User: The target is a DUF4102 domain-containing protein from Campylobacter.

Target sequence: MLTQKDIVNISPKDKKFLISDSDNLFVLVYPSGKKSFVFDCKDPKTRKLKRITLGQFPQISIKEARDKKMR

Starting antibody Fv, numbered sequentially along each chain: VH: QVQLVQSGAEVKETGESLNISCKVSGNSFTSSLISWVRQMPGNGLEWMGRIYFGDSDTNYRPSFQGHVTISADKSTSTAYLQWRSLKASDTAMYYCARYSVGDDDDDDDDDDDIIWGQGTMVTVSS VL: EIVMTQSPLTLPVTPGAPASISCRSSQSYLGGIVLLSLDWYLQKPGQSPQLLIYLVFLLASGVPDRFSGSGSGTDFTLKISRVEAEDVGVYYCMQVLRGLDFGQGTRLEIK

Reply: None of these binders has been made or assayed, so all structures and binding effects are predictions.

User: I only have budget for variants that improve binding. With H: and L: marking the binder's heavy and light chains, does H:Asp105Glu, H:Asp107Glu, L:Leu55Ile plus L:Phe57Tyr qualify?

Reply: It doesn't; predicted binding goes down. Originally, L:Leu55 rests against target Lys16 and Leu18, and L:Phe57 against target Leu18, Phe26 and Leu49, while the two aspartates make little or no contact. The variant has no reliable pose, so its contacts cannot explain the loss. The starting design remains the reference, the best so far.

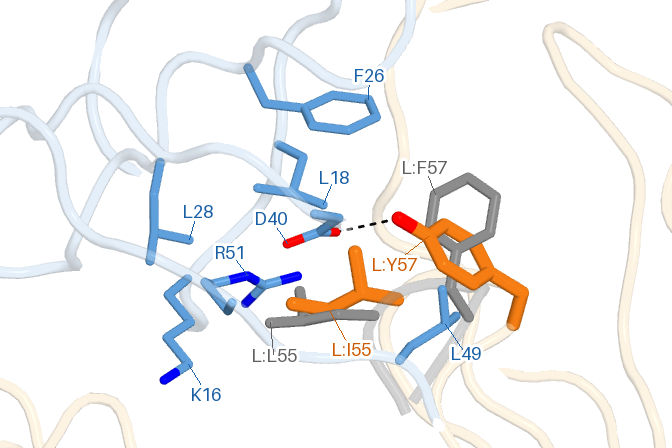
L:Phe57Tyr and L:Leu55Ile, with old side chains gray, new ones orange, and target residues including Leu18, Phe26 and Leu49 blue. Throughout, dashed lines are the polar contacts of just the one model drawn; only those that persist from model to model count as bonds in the text.

User: Does H:Tyr99His with H:Ile114Glu and L:Gly99Thr favour binding or disfavour it?

Reply: It strongly favours it in the prediction. H:Ile114 only grazes target Lys15, whereas glutamate forms a salt bridge with it. H:His99 keeps the tyrosine's packing on Lys15 and hydrogen bonds to the backbone of target Asp14. L:99 makes no lasting contact either way. The pose shifts, adding a hydrogen bond from H:Asn59 to Asp14 and shedding some packing on target Leu18 and Phe26. Better polar pairing with this charged loop probably drives the gain. All three substitutions enter the reference.

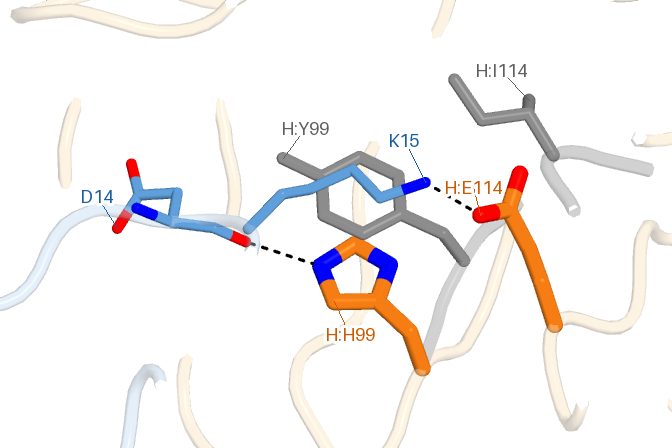
H:Tyr99His and H:Ile114Glu beside target Asp14 and Lys15.

User: Rank L:Ile33Leu plus L:Leu36His against the reference: which binds more strongly?

Reply: The variant is predicted to be stronger. At L:33, leucine trades target Leu2 for Ile10 while keeping Asp6 and Ile19, and nearby L:Leu30 gains target Lys13, Phe17 and Ile19. L:His36 preserves the backbone hydrogen bond to target Leu18 and the packing on Leu18 and Phe26. CDR-L1 may sit better on this largely hydrophobic patch. Both substitutions carry forward.

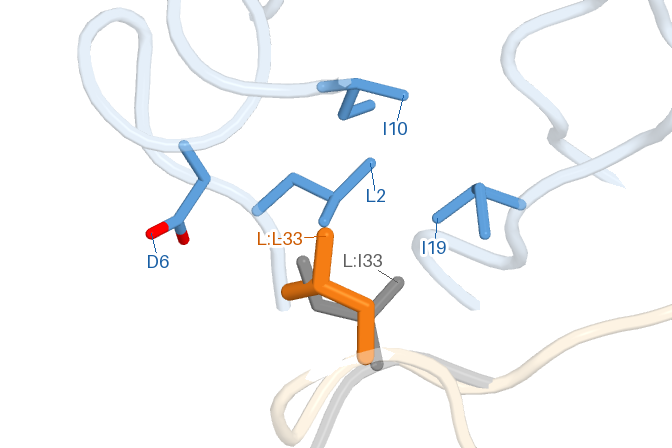
L:Ile33Leu among target Leu2, Asp6, Ile10 and Ile19.

User: Does H:Leu33Asp with L:Leu55Val and L:Leu97Phe earn a place in my budget?

Reply: It doesn't; computed binding falls sharply. In the reference, H:Leu33 touches target Asp14 and Pro31, L:Leu55 lies against target Lys16, Phe17, Leu18 and Leu28, and L:Leu97 merely brushes target Lys13. Aspartate might repel Asp14, and valine might leave a gap, but without a dependable pose these are guesses.

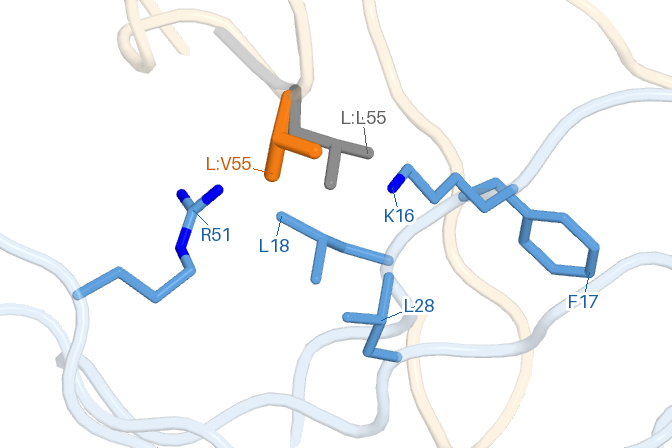
L:Leu55Val laid onto the reference pose, near target Lys16, Phe17, Leu18 and Leu28.

User: Is binding favoured or disfavoured by H:Arg50Tyr plus L:Tyr54Phe?

Reply: Heavily disfavoured, as modelled. H:Tyr50 still touches target Asp14 but cannot replace arginine's salt bridge, and the H:Asn59 hydrogen bond to Asp14 also disappears. L:54 contacts target Lys16 with either ring, so the missing positive charge is the likelier cause.

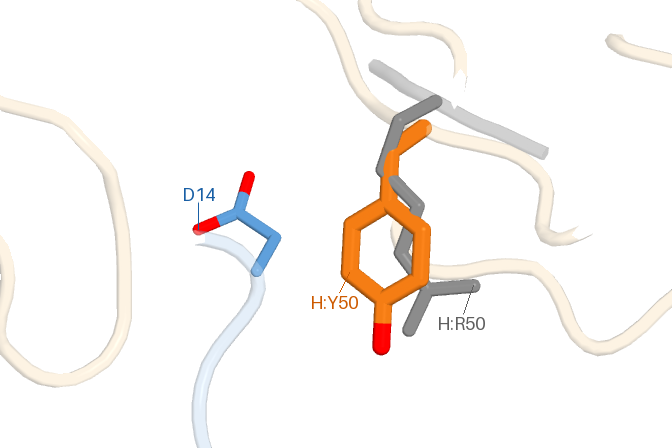
H:Arg50Tyr next to target Asp14.

User: Which binds more strongly, the reference or a variant with H:Arg50Leu and H:Val101Leu?

Reply: The reference, by a wide predicted margin. The salt bridge to target Asp14 again gives way to simple packing. H:Val101 sits against target Pro31 and makes backbone hydrogen bonds with Ser32, whereas leucine only skims that loop. The pose shifts, and H:Gly102 loses its bond to Ser32 too. Either substitution could be responsible.

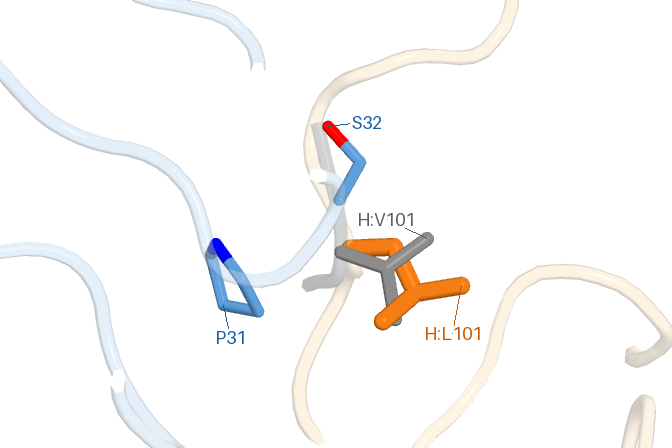
H:Val101Leu with target Pro31 and Ser32.

User: Does H:Asn59Arg with H:Glu114Trp and L:Leu35Met qualify as an improvement?

Reply: It doesn't; expected binding drops steeply. H:Arg59 loses asparagine's hydrogen bond to target Asp14, and H:Trp114 lies against target Lys15 without pairing its charge. Hydrogen bonds to target Ser32 also go. L:Met35 reaches target Ile19 as well as Phe17, and H:His99 bonds to the Asp14 backbone, but these gains apparently cannot compensate.

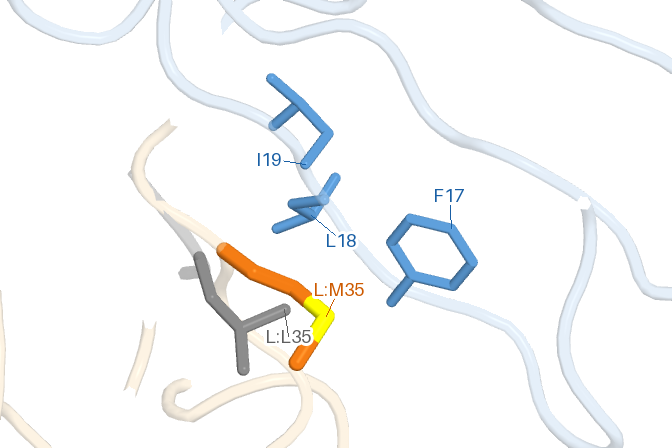
L:Leu35Met alongside target Phe17, Leu18 and Ile19.

User: Do H:Val101Thr and L:Val96His together favour binding or disfavour it?

Reply: They are predicted to disfavour it greatly. In the reference, H:Val101 meets target Pro31 and Ser32, and L:Val96 nestles against target Lys15 and Phe17. Histidine could crowd the lysine's site, but the variant's placement is too uncertain to tell.

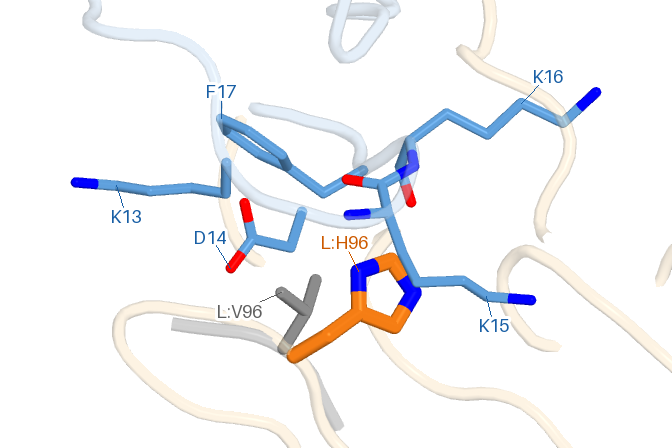
L:Val96His laid onto the reference pose, with target Lys13 through Phe17.

User: Rank H:Leu33Tyr, L:Leu55Glu, L:Phe57Glu and L:Val96Met, taken together, against the reference.

Reply: The reference is predicted to bind far more strongly. Its L:Leu55 covers target Phe17, Leu18 and Leu28, and its L:Phe57 lies along target Asp40, Leu49, Lys50 and Arg51. Burying carboxylates there would plausibly be costly. The other two substitutions enlarge side chains beside target Asp14 and Lys15. No trustworthy pose emerges to separate these effects.

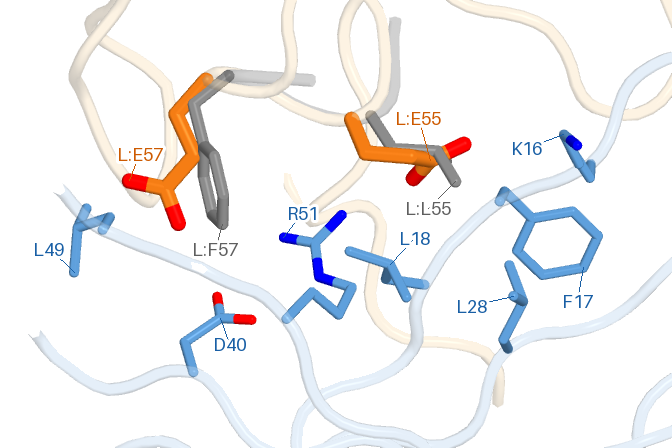
L:Leu55Glu and L:Phe57Glu laid onto the reference pose, near target Leu18, Leu28, Asp40, Leu49 and Arg51.

User: Would my budget cover H:Leu33Ile, L:Val34Gln, L:Leu58Glu plus L:Leu100Tyr?

Reply: It would; predicted binding goes up. L:Glu58 turns packing on target Arg51 into a salt bridge. L:Tyr100 exchanges leucine's contact with target Lys15 for packing and a hydrogen bond on Asp14. H:Ile33 keeps Asp14 but leaves target Pro31, and L:Gln34 holds target Ser20 as valine does. Elsewhere, H:His99 gains a hydrogen bond while H:Asn59 and H:Val101 each lose one. The new polar pairings are plausible contributors, though neither is isolated. All four substitutions join the reference.

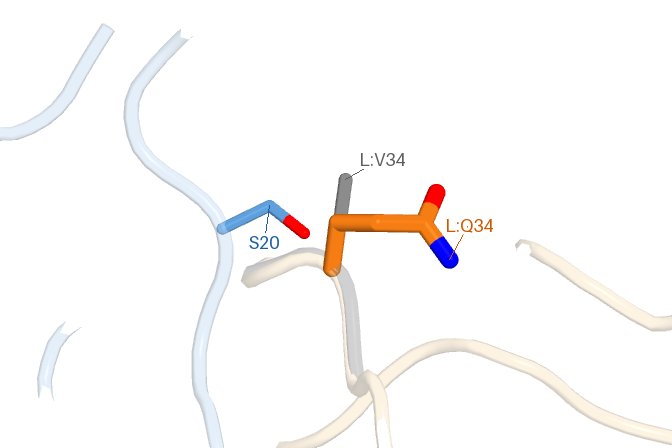
L:Val34Gln beside target Ser20.

User: Does H:His99Glu with L:Glu58Ser and L:Leu97Asp favour binding or disfavour it?

Reply: It disfavours it in the model, despite new salt bridges from H:Glu99 to target Lys15 and from L:Asp97 to target Lys13. Histidine's hydrogen bond to the target Asp14 backbone goes, as does that of L:Tyr41 to Lys15, and L:Ser58 offers target Arg51 only a hydrogen bond. Lys15 already has acidic partners, so another may add too little to repay those losses.

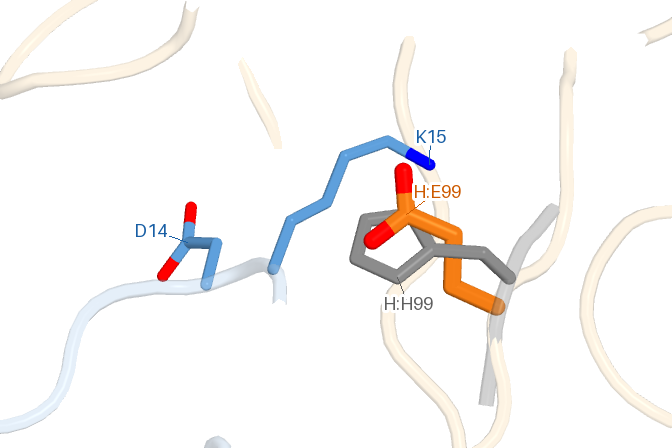
H:His99Glu with target Asp14 and Lys15.

User: Which is stronger, the reference or a variant carrying H:Arg50Glu, H:Asp112Phe, L:Phe57Trp and L:Glu58Asp?

Reply: The reference is computed to be much stronger. H:Glu50 puts a negative charge beside target Asp14 in place of a salt bridge, and L:Tyr100 loses its hold on Asp14. That repulsion seems the main problem, since L:Trp57 keeps its packing and adds a hydrogen bond to target Asp40, L:Asp58 still pairs with target Arg51, and H:112 has no stable contact either way.

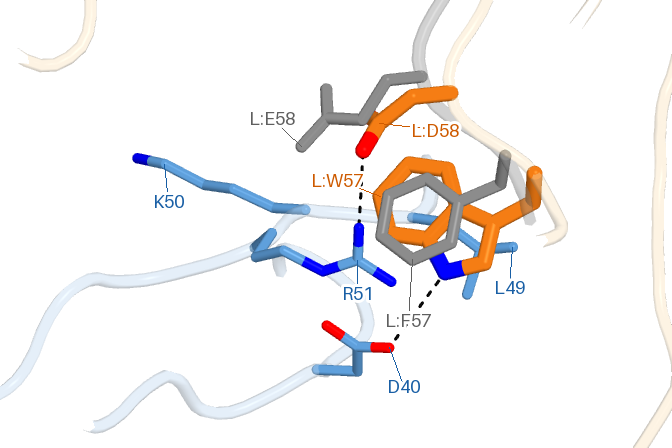
L:Phe57Trp and L:Glu58Asp by target Asp40, Leu49, Lys50 and Arg51.

User: Does H:Ile33Pro, H:Arg50Asn, H:His99Arg plus L:Leu33Ile meet my budget rule?

Reply: It doesn't; modelled binding declines. H:Asn50 reduces the salt bridge with target Asp14 to a hydrogen bond, while H:Pro33 and H:Arg99 preserve their positions' contacts. L:Ile33 loses target Ile10, and L:Leu30 loses target Lys13 and Phe17. Despite a few new contacts elsewhere, weaker charge pairing and looser CDR-L1 packing may both matter.

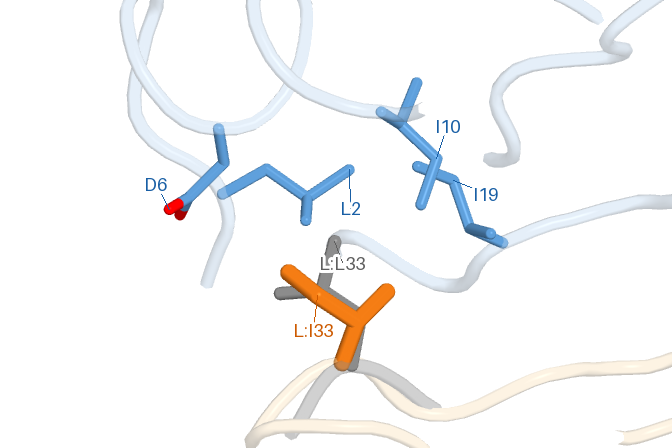
L:Leu33Ile among target Leu2, Asp6, Ile10 and Ile19.

User: Do H:His99Trp, H:Glu114Asp and L:Tyr100Arg jointly favour or disfavour binding?

Reply: They markedly disfavour predicted binding. H:Trp99 still touches target Lys15 but lacks histidine's hydrogen bond to the target Asp14 backbone. H:Asp114 retains the Lys15 salt bridge, and L:Arg100 replaces tyrosine's hydrogen bond and packing with a salt bridge to Asp14. These contacts don't readily explain so large a drop.

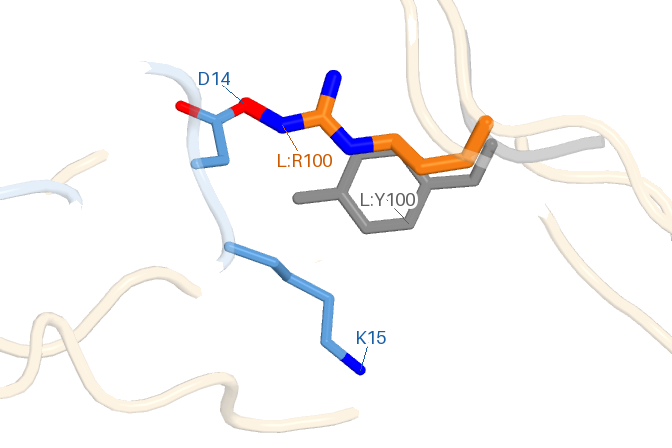
L:Tyr100Arg near target Asp14 and Lys15.

User: How does H:Asp108Glu with L:Leu33Ile, L:Gln34Leu and L:Phe57Leu rank against the reference?

Reply: The reference is expected to bind much more strongly. L:Ile33 gives up target Asp6 and Ile10, L:Leu34 loses the backbone pairing with target Ser20, and L:Leu57 keeps target Leu49 and Arg51 but not Asp40 or Lys50. H:108 stays unengaged. The light chain's contact thins in three places, and the losses probably add up.

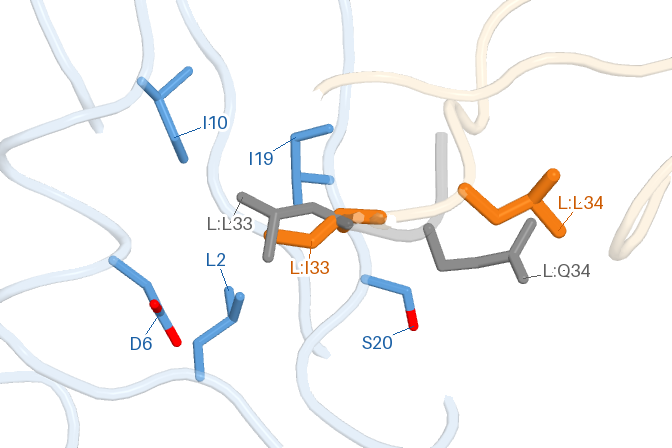
L:Leu33Ile and L:Gln34Leu with target Leu2, Asp6, Ile10, Ile19 and Ser20.

User: On the same budget, does L:Leu33Phe plus L:Phe57Thr qualify?

Reply: It doesn't; predicted binding is far lower. L:Phe33 loses target Ile10, and the small L:Thr57 hardly reaches target Leu49 and Arg51, where the ring makes broad contact. H:His99 also loses its bond to the target Asp14 backbone. A new salt bridge from L:Asp65 to target Lys48 seems insufficient to offset this.

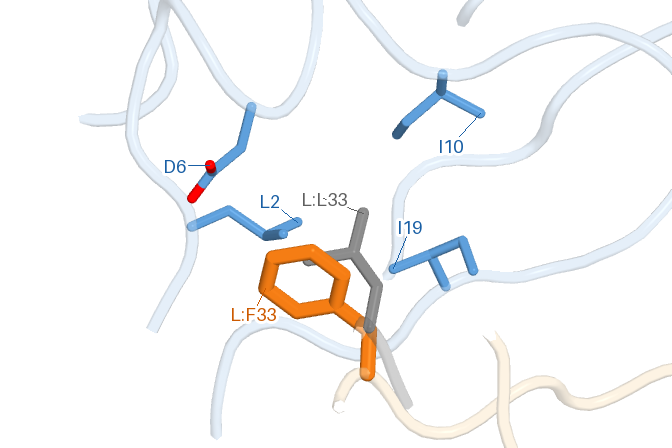
L:Leu33Phe amid target Leu2, Asp6, Ile10 and Ile19.

User: Does H:Glu114Ser with L:Leu30Thr and L:Tyr100Asn favour binding or disfavour it?

Reply: It strongly disfavours it, by prediction. H:114 loses its salt bridge to target Lys15, L:30 its packing on target Lys13, Phe17 and Ile19, and L:100 its hold on target Asp14. The pose shifts, and none of the smaller replacements keeps a lasting contact, perhaps for lack of reach.

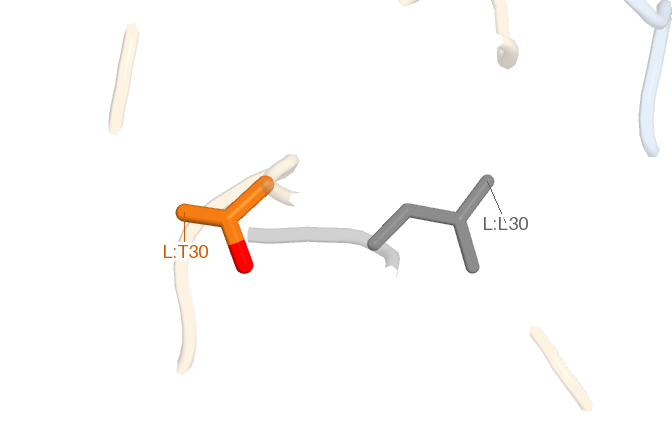
L:Leu30Thr, with the reference laid onto the variant's pose and no target residue near enough to draw.

User: Which design is best overall?

Reply: The current reference, which has a confidently modelled interface and is predicted to bind far better than the start. It carries H:Leu33Ile, H:Tyr99His, H:Ile114Glu, L:Ile33Leu, L:Val34Gln, L:Leu36His, L:Leu58Glu, L:Gly99Thr and L:Leu100Tyr.

Its sequence: VH: QVQLVQSGAEVKETGESLNISCKVSGNSFTSSIISWVRQMPGNGLEWMGRIYFGDSDTNYRPSFQGHVTISADKSTSTAYLQWRSLKASDTAMYYCARHSVGDDDDDDDDDDDEIWGQGTMVTVSS VL: EIVMTQSPLTLPVTPGAPASISCRSSQSYLGGLQLHSLDWYLQKPGQSPQLLIYLVFELASGVPDRFSGSGSGTDFTLKISRVEAEDVGVYYCMQVLRTYDFGQGTRLEIK

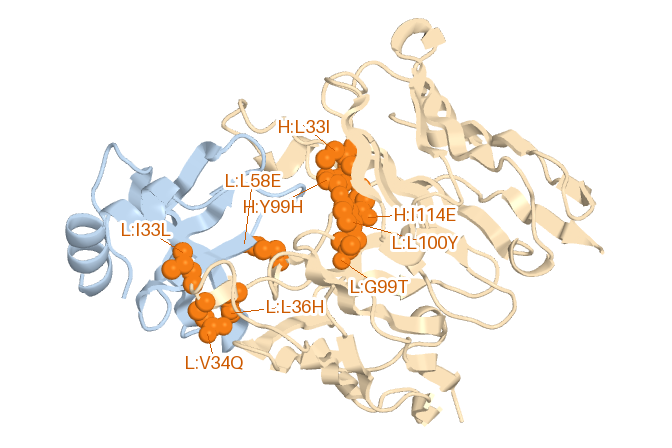
The whole final complex, with the target pale blue, the binder pale orange and side chains that differ from the start as orange spheres.

User: What does this target want from a binder?

Reply: The predictions favour matched polar partners for target Asp14 and Lys15. Asp14 takes a positive charge from H:Arg50, a hydrogen bond from H:His99 to its backbone, and another from L:Tyr100. Lys15 takes the acids H:Glu114 and L:Asp39, with a compact L:Val96 alongside.

On the target's hydrophobic surface around Ile10, Phe17, Leu18 and Ile19, they favour leucines at L:30, L:33 and L:55, with L:34 and L:36 pairing backbone to backbone with target Ser20 and Leu18. Near target Leu49 and Arg51, they favour phenylalanine at L:57 and glutamate at L:58.

Because substitutions come in groups, these individual preferences are inferences. Still, the predictions argue against replacing H:Arg50, H:Glu114, L:Leu55 or L:Phe57, since every variant that does so fares worse. They also discourage acids beside target Asp14 or on the hydrophobic patch, and adding salt bridges at the expense of existing hydrogen bonds and packing.